Nanobody mutations at the surface of a bacterial ATPase

A tryptophan on a loop is the most distinctive residue of this site, where several loops lie beside helices bearing both hydrophobic and charged side chains. The target is an ATPase from Gammaproteobacteria, possibly just one domain of it, and the binder is a 115-residue nanobody. All structures and outcomes here come from computation, not from experiment.

Target sequence: MSDSSAVIRTERAAFEQQTDGWKVMLERELATVPAQVWTWLTDPDHLRQWLAPGEMDLSPGGRVRIEFEMSGEPIDSHIIELEPERHLTYSWSNGDAPRRPLRWDLAPTNSGTRLTLTIGLLPEDQIAISAAGWDAHLQMLEAAVAGVPLSFPVARFKESRSRFEEALSASP

Starting nanobody: QVQLVESGGGLVQAGGSLRLSCAASGFTRSPIEMAWYRQAPGKEREWVAAIENRLPITKYADSVKGRFTISRDNAKNTVYLQMNSLKPEDTAVYYCYVDSDDEYWGQGTQVTVSA

Computed backbone of the complex, before any changes:
């Protein structure tokens, strides 16, 4: 953890500065198999329980559309990489340019699935707040998978944001 | 101390464009939300557009979708509202709003759209 000068690690996220911005990695252990976790990332009825109403065409170059209930500009883009039950990448944007990759990786474990979210091309002033926002949504995902969906966990978000800000500011 | 300073308002003919700016100072961290609201004479203040920074997402009131664009300049800690295809019903005082540790409002800038 502290041995890598290229990566800032905390118990909830890892941060890596790249040429064009920052990459954030968040990880969760989910107590179900990758096939089930896959449906929580792709199925409209599942997505609405922890993220927002959405639809995905799970084919090469298929459309991804996620609409937040407020009168929001949708995430509306296309699948960049796809391997069913193993990984999925699309852009977190309205349109495919500028590209803002959001990648999911699923790995089987003895007790379920290790789910990794990788968020790319974050500007410096958005690293902590975005990592904390997605960390909070991952808590909602974990709860939804367990059958007890939660509203956005404000306390978790605030705590994670503060921890990430401290970790990032401690780096020269 | 936190300050929000709006600029860019004025008089424009219907179909025209204006760009509003809100310079934010005194913040120690990125706001959770930065937004524009407006208030026409005799009406209640209404939400227009927002940047919500946690995911992030951008949001617009139905009455302005496709015509207005909210954006920000990270280096200057400034949020913008590009207003195109303006209509007389867009006439209002426009207020910058920031949600951070607390809620903050600017003093407003007048936009008047003549027929």
């Amino acid at each position: 953890m502290s041995d890598s000068s290229a990566v800032i690690r905390t118990e909830r996220a890892a941060f890596e500065q790249q040429t064009d911005g920052w990459k954030v990695m968040l990880e969760r252990e989910l107590a179900t198999v990758p096939a089930q976790v896959w449906t929580w990332l792709t199925d409209p009825d599942h997505l609405r329980q922890w993220l927002a109403p959405g639809e995905m065409d799970l084919s090469p170059g298929g459309r991804v559309r996620i609409e937040f209930e407020m009168s929001g500009e949708p995430i509306d883009s296309h699948i960049i990489e796809l391997e069913p039950e193993r990984h999925l990448t699309y852009s977190w944007s309205n349109g495919d340019a500028p590209r803002r990759p959001l990648r999911w990786d699923l790995a089987p474990t003895n007790s379920g699935t290790r789910l990794t979210l990788t968020i790319g091309l974050l500007p410096e002033d958005q690293i902590a707040i975005s990592a904390a926002g997605w960390d909070a949504h991952l808590q909602m995902l974990e709860a939804a998978v367990a059958g007890v969906p939660l509203s956005f966990p404000v306390a978790r978000f605030k705590e994670s944001r503060s921890r990430f800000e401290e970790a990032l500011s401690a780096s020269p | 101390q936190v300050q929000l300073v709006e600029s860019g308002g004025g008089l424009v003919q219907a179909g025209g464009s204006l760009r509003l700016s809100c310079a934010a100072s005194g913040f120690t961290r990125s706001p959770i939300e930065m937004a524009w609201y407006r208030q026409a004479p005799g009406k209640e203040r209404e939400w227009v557009a927002a940047i919500e920074n946690r995911l992030p997402i951008t949001k617009y009131a139905d009455s302005v979708k496709g015509r207005f664009t909210i954006s920000r300049d990270n280096a200057k800690n400034t949020v913008y509202l590009q207003m195109n295809s303006l209509k007389p019903e867009d006439t209002a005082v426009y207020y910058c709003y920031v949600d951070s540790d607390d809620e903050y409002w600017g003093q407003g800038t007048q936009v008047t759209v003549s027929a």

Numbering is sequential along each chain, with no antibody scheme applied. In the starting model, the nanobody's CDR1 lies against the target's helices, while CDR2 reaches from those helices to the tryptophan, Trp92, and along the loop from Phe68 to Glu73. Each mutant is built on the incumbent, the best design so far, and compared with it.

1. Would dropping S30L from the panel mean missing a better binder? Yes, it is predicted to bind better, and it becomes the incumbent. Ser30 in CDR1 makes hydrogen bonds to the backbone of the target's Asp125 and, through its own backbone, to Arg161. Leucine has no hydroxyl and keeps only the second, while the nanobody's Asn53 gains a backbone hydrogen bond to the target's Gln126. The leucine shows no new packing, so the benefit may come from a small adjustment of the loops.

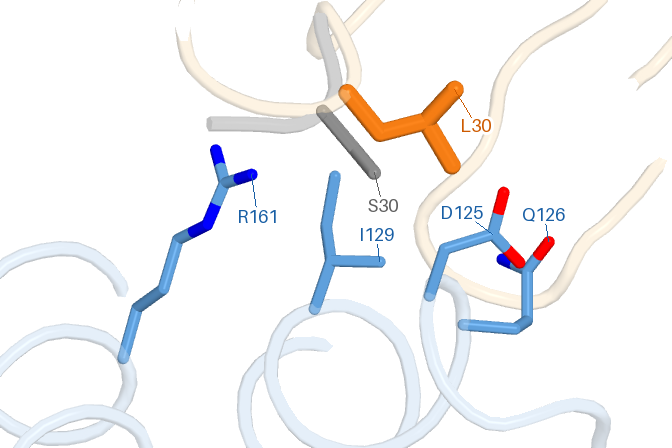
S30L beside the target's Asp125, Gln126, Ile129 and Arg161, with the old side chain in gray, the new one in orange and target residues in blue. These views use one predicted model apiece and draw its polar contacts as dashes; the discussion ignores those that don't recur across predictions.

2. Is the pair R29N and I32L neutral as far as binding goes? No, it is predicted to be highly detrimental and is set aside. In the incumbent's CDR1, Arg29 forms a salt bridge with the target's Glu165 and lies against Arg161 despite their like charges, while Ile32 touches the target's Phe157. The mutant cannot be placed on the target with confidence. Asparagine is short and uncharged, making loss of the salt bridge a plausible cause, but I32L may contribute.

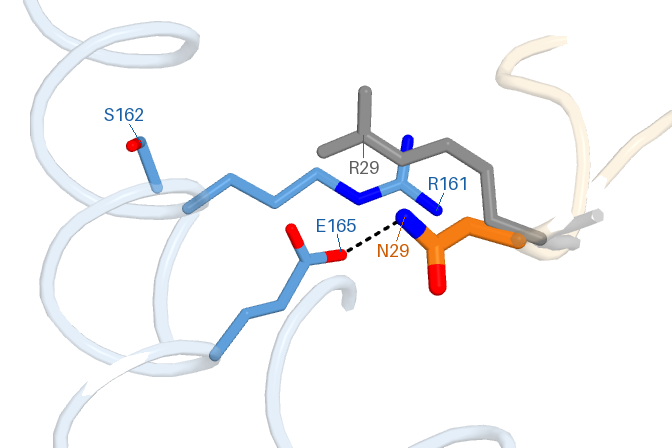
R29N near the target's Arg161, Ser162 and Glu165.

3. Would R54I disrupt binding to the target? No, predicted binding looks undisturbed, though no better, so the incumbent stays. Arg54 in CDR2 rests on the target's Ile129, Phe152 and Phe157. Isoleucine keeps all three contacts, reaches Gly133 as well and makes a backbone hydrogen bond to Ser130. This patch appears to use arginine for its hydrocarbon stem and to have little need of its charge.

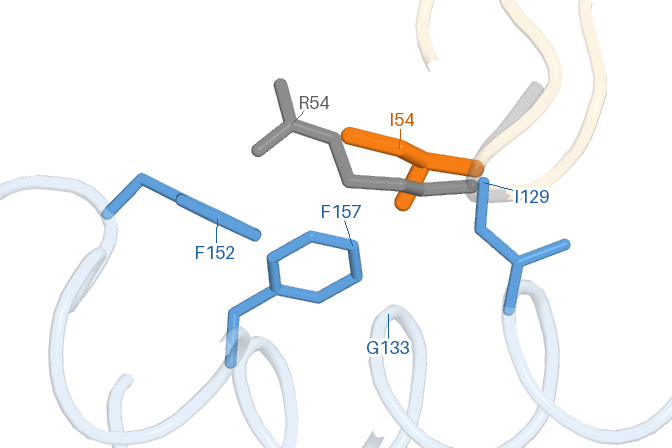
R54I among the target's Ile129, Gly133, Phe152 and Phe157.

4. Would swapping the incumbent for the I32P mutant improve our hit? No, it is a lateral change in predicted binding and is not adopted. Proline at this CDR1 position leans on the target's Phe157 just as isoleucine does. A compact nonpolar ring seems enough for that contact, and the loop appears to tolerate its rigidity.

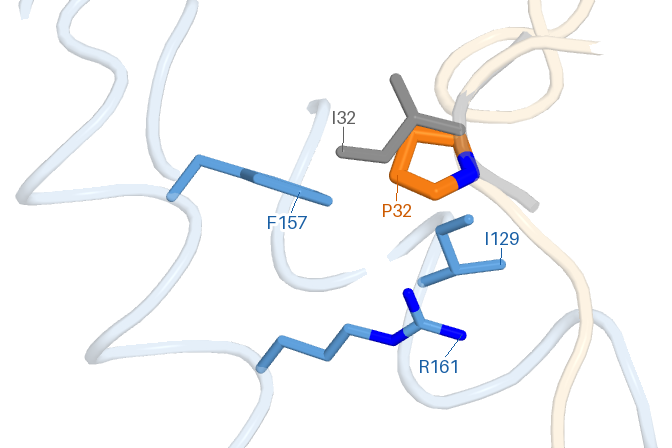
I32P near the target's Ile129, Phe157 and Arg161.

5. If the mutant combining R29W, L30H and P56Q left the panel, would we miss a better binder? No, drop it; predicted binding declines sharply. In the incumbent, Arg29 pairs with the target's Glu165, and the backbones of Leu30 and CDR2's Pro56 bond to the target's Arg161 and Trp92, respectively. No reliable pose emerges for the mutant, so the fate of these contacts is unknown. Tryptophan cannot form the salt bridge, but with three mutations the blame cannot be assigned.

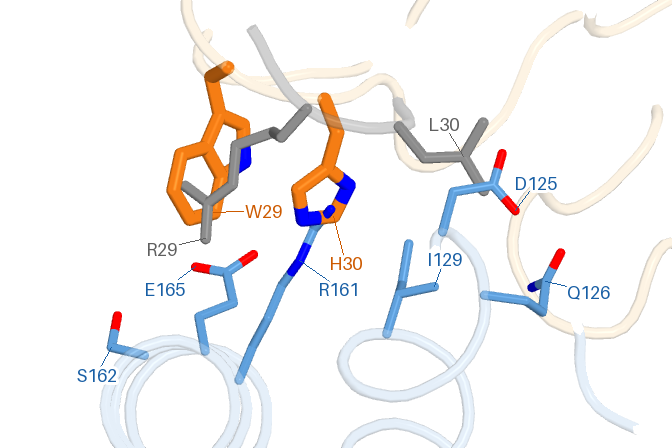
R29W and L30H, laid onto the earlier design's pose, near the target's Asp125, Ile129, Arg161 and Glu165.

6. Is R54I together with P56Q a neutral change? No, the pair is predicted to be beneficial, and this mutant is the new incumbent. Ile54 again covers the target's Ile129, Gly133, Phe152 and Phe157. Position 56 gives up its backbone hydrogen bond to the target's Trp92, and the longer glutamine settles against Gln126. Backbone hydrogen bonds from the nanobody's Asn53 to Gln126 and from its Leu55 to Trp134 also disappear. Since R54I alone made little difference, P56Q appears to supply the gain, at least alongside Ile54, perhaps through its reach or a more flexible backbone.

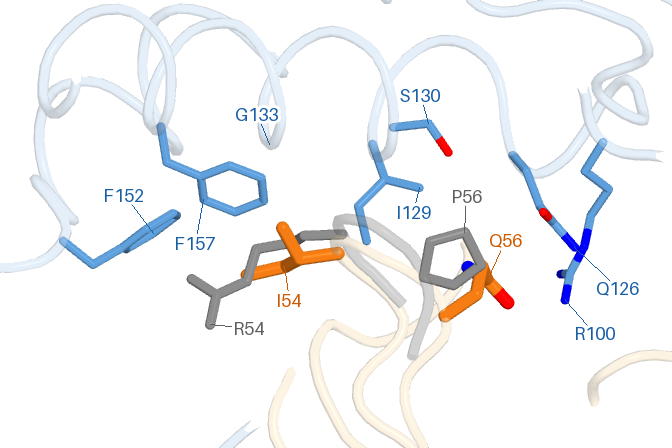
R54I and P56Q with the target's Arg100, Gln126, Ile129, Phe152 and Phe157.

7. Would D99E and S100D disrupt binding? No, modelled binding is about the same, and neither is carried forward. Both positions are in CDR3, and neither holds a lasting contact with the target in the incumbent. Glu99 still makes none, whereas the nanobody's new Asp100 forms a salt bridge with the target's Arg161. An exposed ion pair may barely repay the cost of taking its charges away from water.

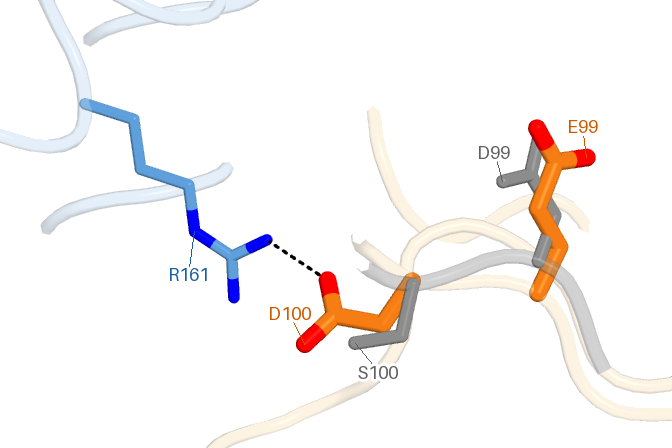
S100D and D99E with the target's Arg161.

8. Would replacing the incumbent with the R29Q mutant be an improvement? No, it is predicted to be a setback, so Arg29 stays. Glutamine still lies against the target's Arg161, but it offers Glu165 only a hydrogen bond where arginine provides both packing and a salt bridge. Removing the like charge next to Arg161 does not make up the difference. This single mutation suggests that a long, positive side chain reaching Glu165 is worth that repulsion.

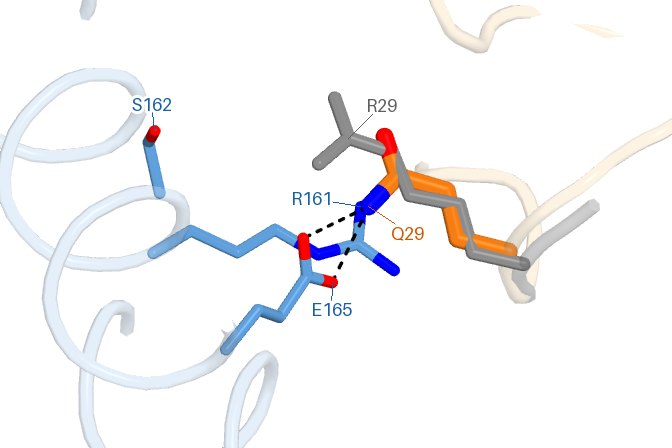
R29Q facing the target's Arg161, Ser162 and Glu165.

9. Would leaving out the mutant with R29Y and I54L cost us a better binder? No, it can go; its computed binding is far weaker. Tyr29 rests on the target's Glu165 without a salt bridge and loses the contact with Arg161. Leu54 keeps the target's Gly133, Phe152 and Phe157 but misses Ile129, and the nanobody's Ile57 comes away from Trp92. The lost charge fits the R29Q result, although leucine's different branching could also matter.

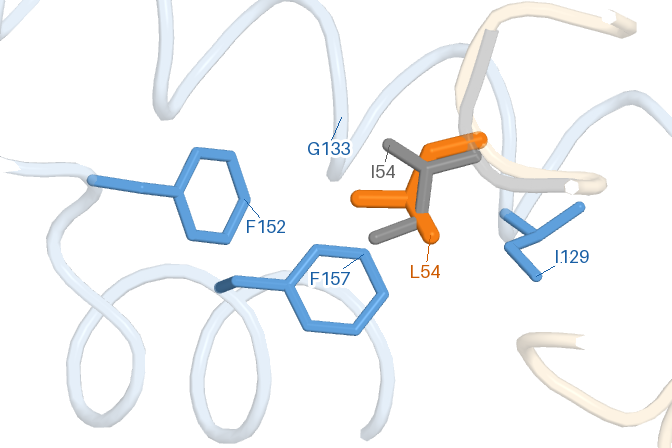
I54L among the target's Ile129, Gly133, Phe152 and Phe157.

10. Are L30F, P31M and L55P together neutral for binding? No, the prediction is far worse, and the incumbent stands. In CDR1, Leu30 has its backbone bond to the target's Arg161, and Pro31 only grazes Ile129. Leu55 in CDR2 nestles among the target's Phe68, Trp92, Trp134 and His137, and in this incumbent its backbone bonds to Trp92. The mutant's position on the target is too uncertain to read contacts from. Proline could distort CDR2 and spoil that arrangement, but the two CDR1 mutations are also suspects.

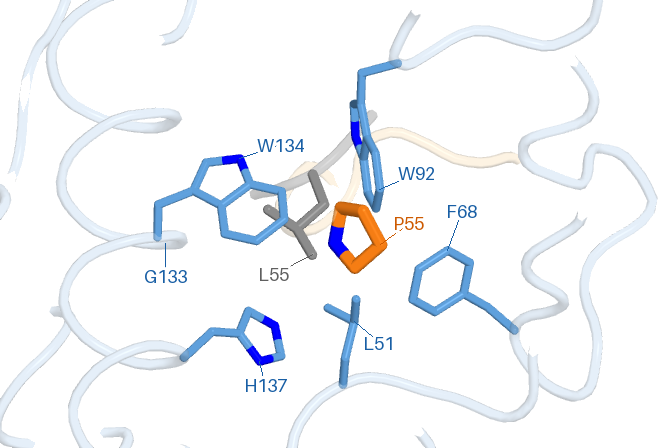
L55P near the target's Phe68, Trp92, Trp134 and His137.

11. Would R29K with I54E disrupt binding? Yes, severely in the prediction, and the pair is discarded. Lys29 preserves the salt bridge to the target's Glu165 and the contact with Arg161, though it packs less against Glu165. Glu54 keeps the target's Gly133 and Phe157 but loses Ile129 and Phe152. The nanobody's Thr58 also loses its backbone bond to the target's Glu73, while its Tyr60 gains contact with Gly72. A carboxylate on a hydrophobic patch is the likelier problem, though neither mutation is tested alone.

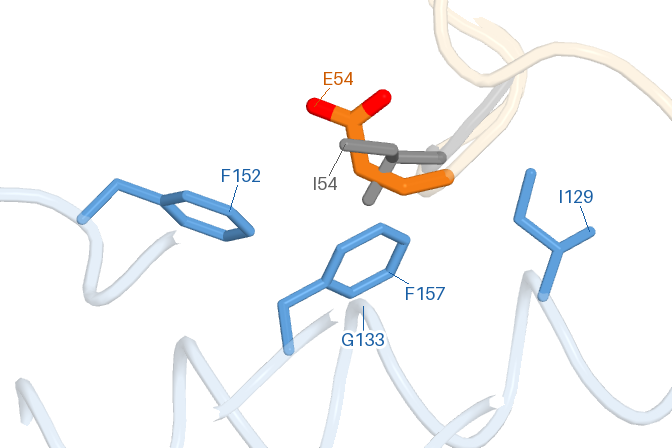
I54E among the target's Ile129, Gly133, Phe152 and Phe157.

12. Would a mutant carrying R29Y, L30H and T58Y improve on the incumbent? No, it is a large predicted setback and goes no further. His30 retains the backbone hydrogen bond to the target's Arg161, and Tyr58 in CDR2 retains the one to Glu73. Tyr29, however, loses the target's Glu165 and only brushes Arg161. The clearest damage is again at position 29, but intact backbone bonds do not prove the other two side chains harmless.

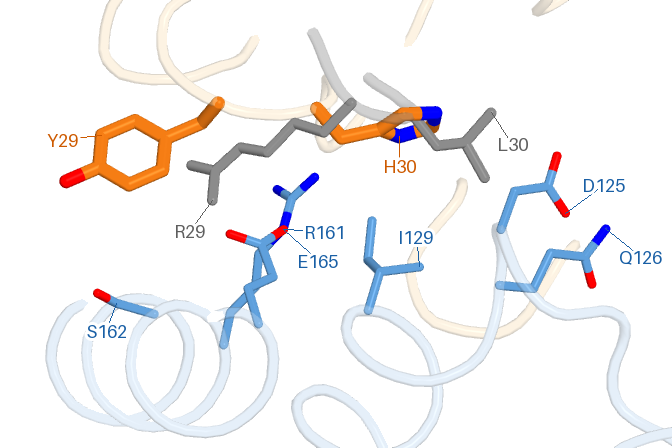
L30H and R29Y near the target's Asp125, Ile129, Arg161 and Glu165.

13. Would dropping T58S mean overlooking a better binder? No, it is expected to bind about the same, so Thr58 is kept. Serine preserves the backbone-to-backbone hydrogen bond with the target's Glu73 and adds some packing against that residue. Because the main chain makes the bond, threonine's methyl group seems to matter little.

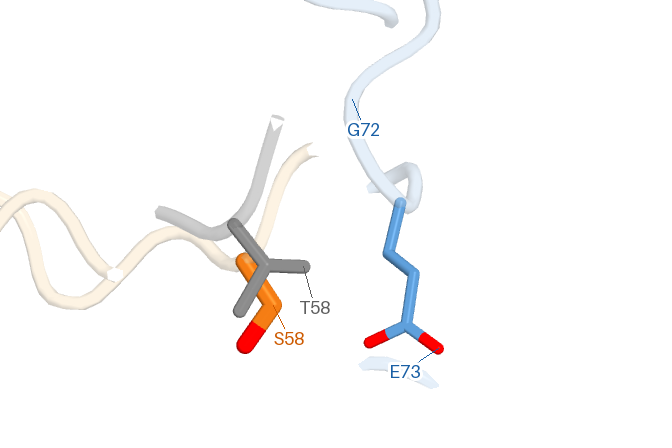
T58S beside the target's Gly72 and Glu73.

14. Is I54G neutral as far as binding goes? No, it is computed to be detrimental, and Ile54 remains. Without a side chain, position 54 loses its packing on the target's hydrophobic patch and only skims Ile129 and Ser130. The nanobody's Leu55 picks up contact with the target's Gly133, but Thr58 loses its backbone bond to Glu73. Glycine probably leaves the patch uncovered, where both arginine and isoleucine fill it, and may loosen CDR2 too.

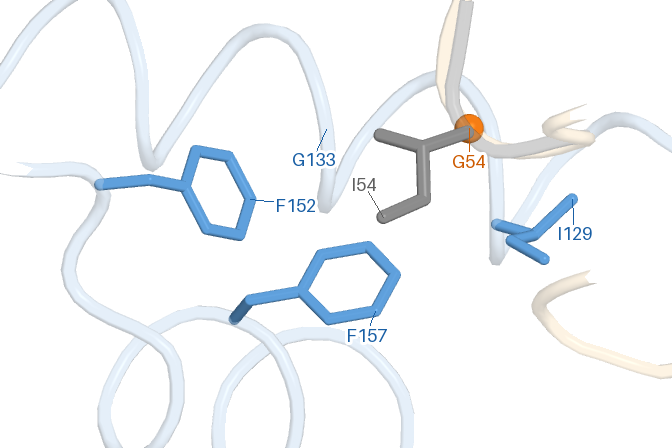
I54G opposite the target's Ile129, Gly133, Phe152 and Phe157.

15. Would L30M, L55K and Q56M together disrupt binding? No, they enhance predicted binding, and this mutant becomes the incumbent. Met30 keeps the backbone bond to the target's Arg161 and adds packing on Asp125 and Ile129. Met56 keeps the target's Gln126 and extends to Arg100. Lys55 holds on to the target's Phe68 and the backbone bond to Trp92, but gives up leucine's packing on Trp92, Trp134 and His137. Elsewhere, the nanobody's Asn53 regains its bond to Gln126, and its Lys59 packs against Glu69 and forms a salt bridge with it. Three more contacts lapse: the nanobody's Ile32, Ile54 and Ile57 leave Phe157, Phe152 and Trp92, respectively. The flexible methionines and the new ion pair may outweigh these losses, but no one mutation can take the credit.

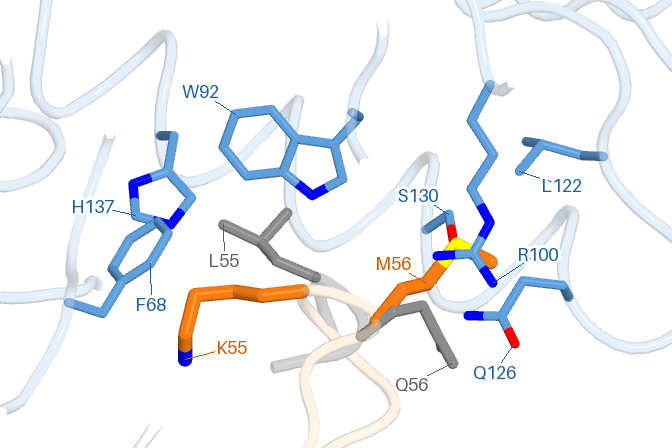
L55K and Q56M with the target's Phe68, Trp92, Arg100, Gln126 and His137.

Mutant 15 is the best design overall. It differs from the start by S30M, R54I, L55K and P56M, and it is predicted to bind far better, with a confidently modelled interface.

Final nanobody: QVQLVESGGGLVQAGGSLRLSCAASGFTRMPIEMAWYRQAPGKEREWVAAIENIKMITKYADSVKGRFTISRDNAKNTVYLQMNSLKPEDTAVYYCYVDSDDEYWGQGTQVTVSA

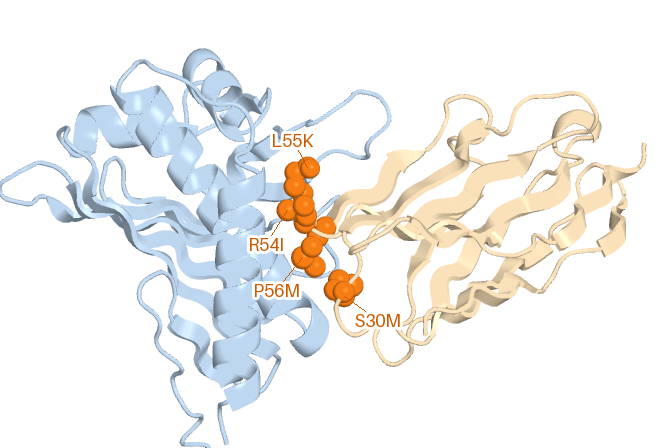
The whole final complex, with the target in pale blue, the nanobody in pale orange and the side chains that differ from the start as orange spheres.

So what does this target want from a binder? In CDR1, the predictions favor arginine at position 29, paired with the target's Glu165, and a flexible hydrophobic residue at 30, where methionine meets Asp125 and Ile129. In CDR2, they favor enough hydrocarbon at 54 to cover the target's Ile129 and Phe157, and a long, uncharged side chain at 56 to reach Gln126. Position 55 accepts leucine or, in the final combination, lysine, each touching the target's Phe68 and bonding to Trp92 through its backbone.

The best model also holds the target's loop through backbone bonds from Thr58 to Glu73 and from Tyr60 to Ser71, with salt bridges from the nanobody's Lys59 to Glu69 and from its framework Arg72 to Asp125. Conservative or compact replacements at 32 and 58 and the acidic CDR3 mutations bring no predicted gain. The predictions argue against removing the charge at 29 or the side chain at 54. On weaker evidence from combined mutations, they also disfavor an acid at 54, proline at 55 and aromatic rings at 30.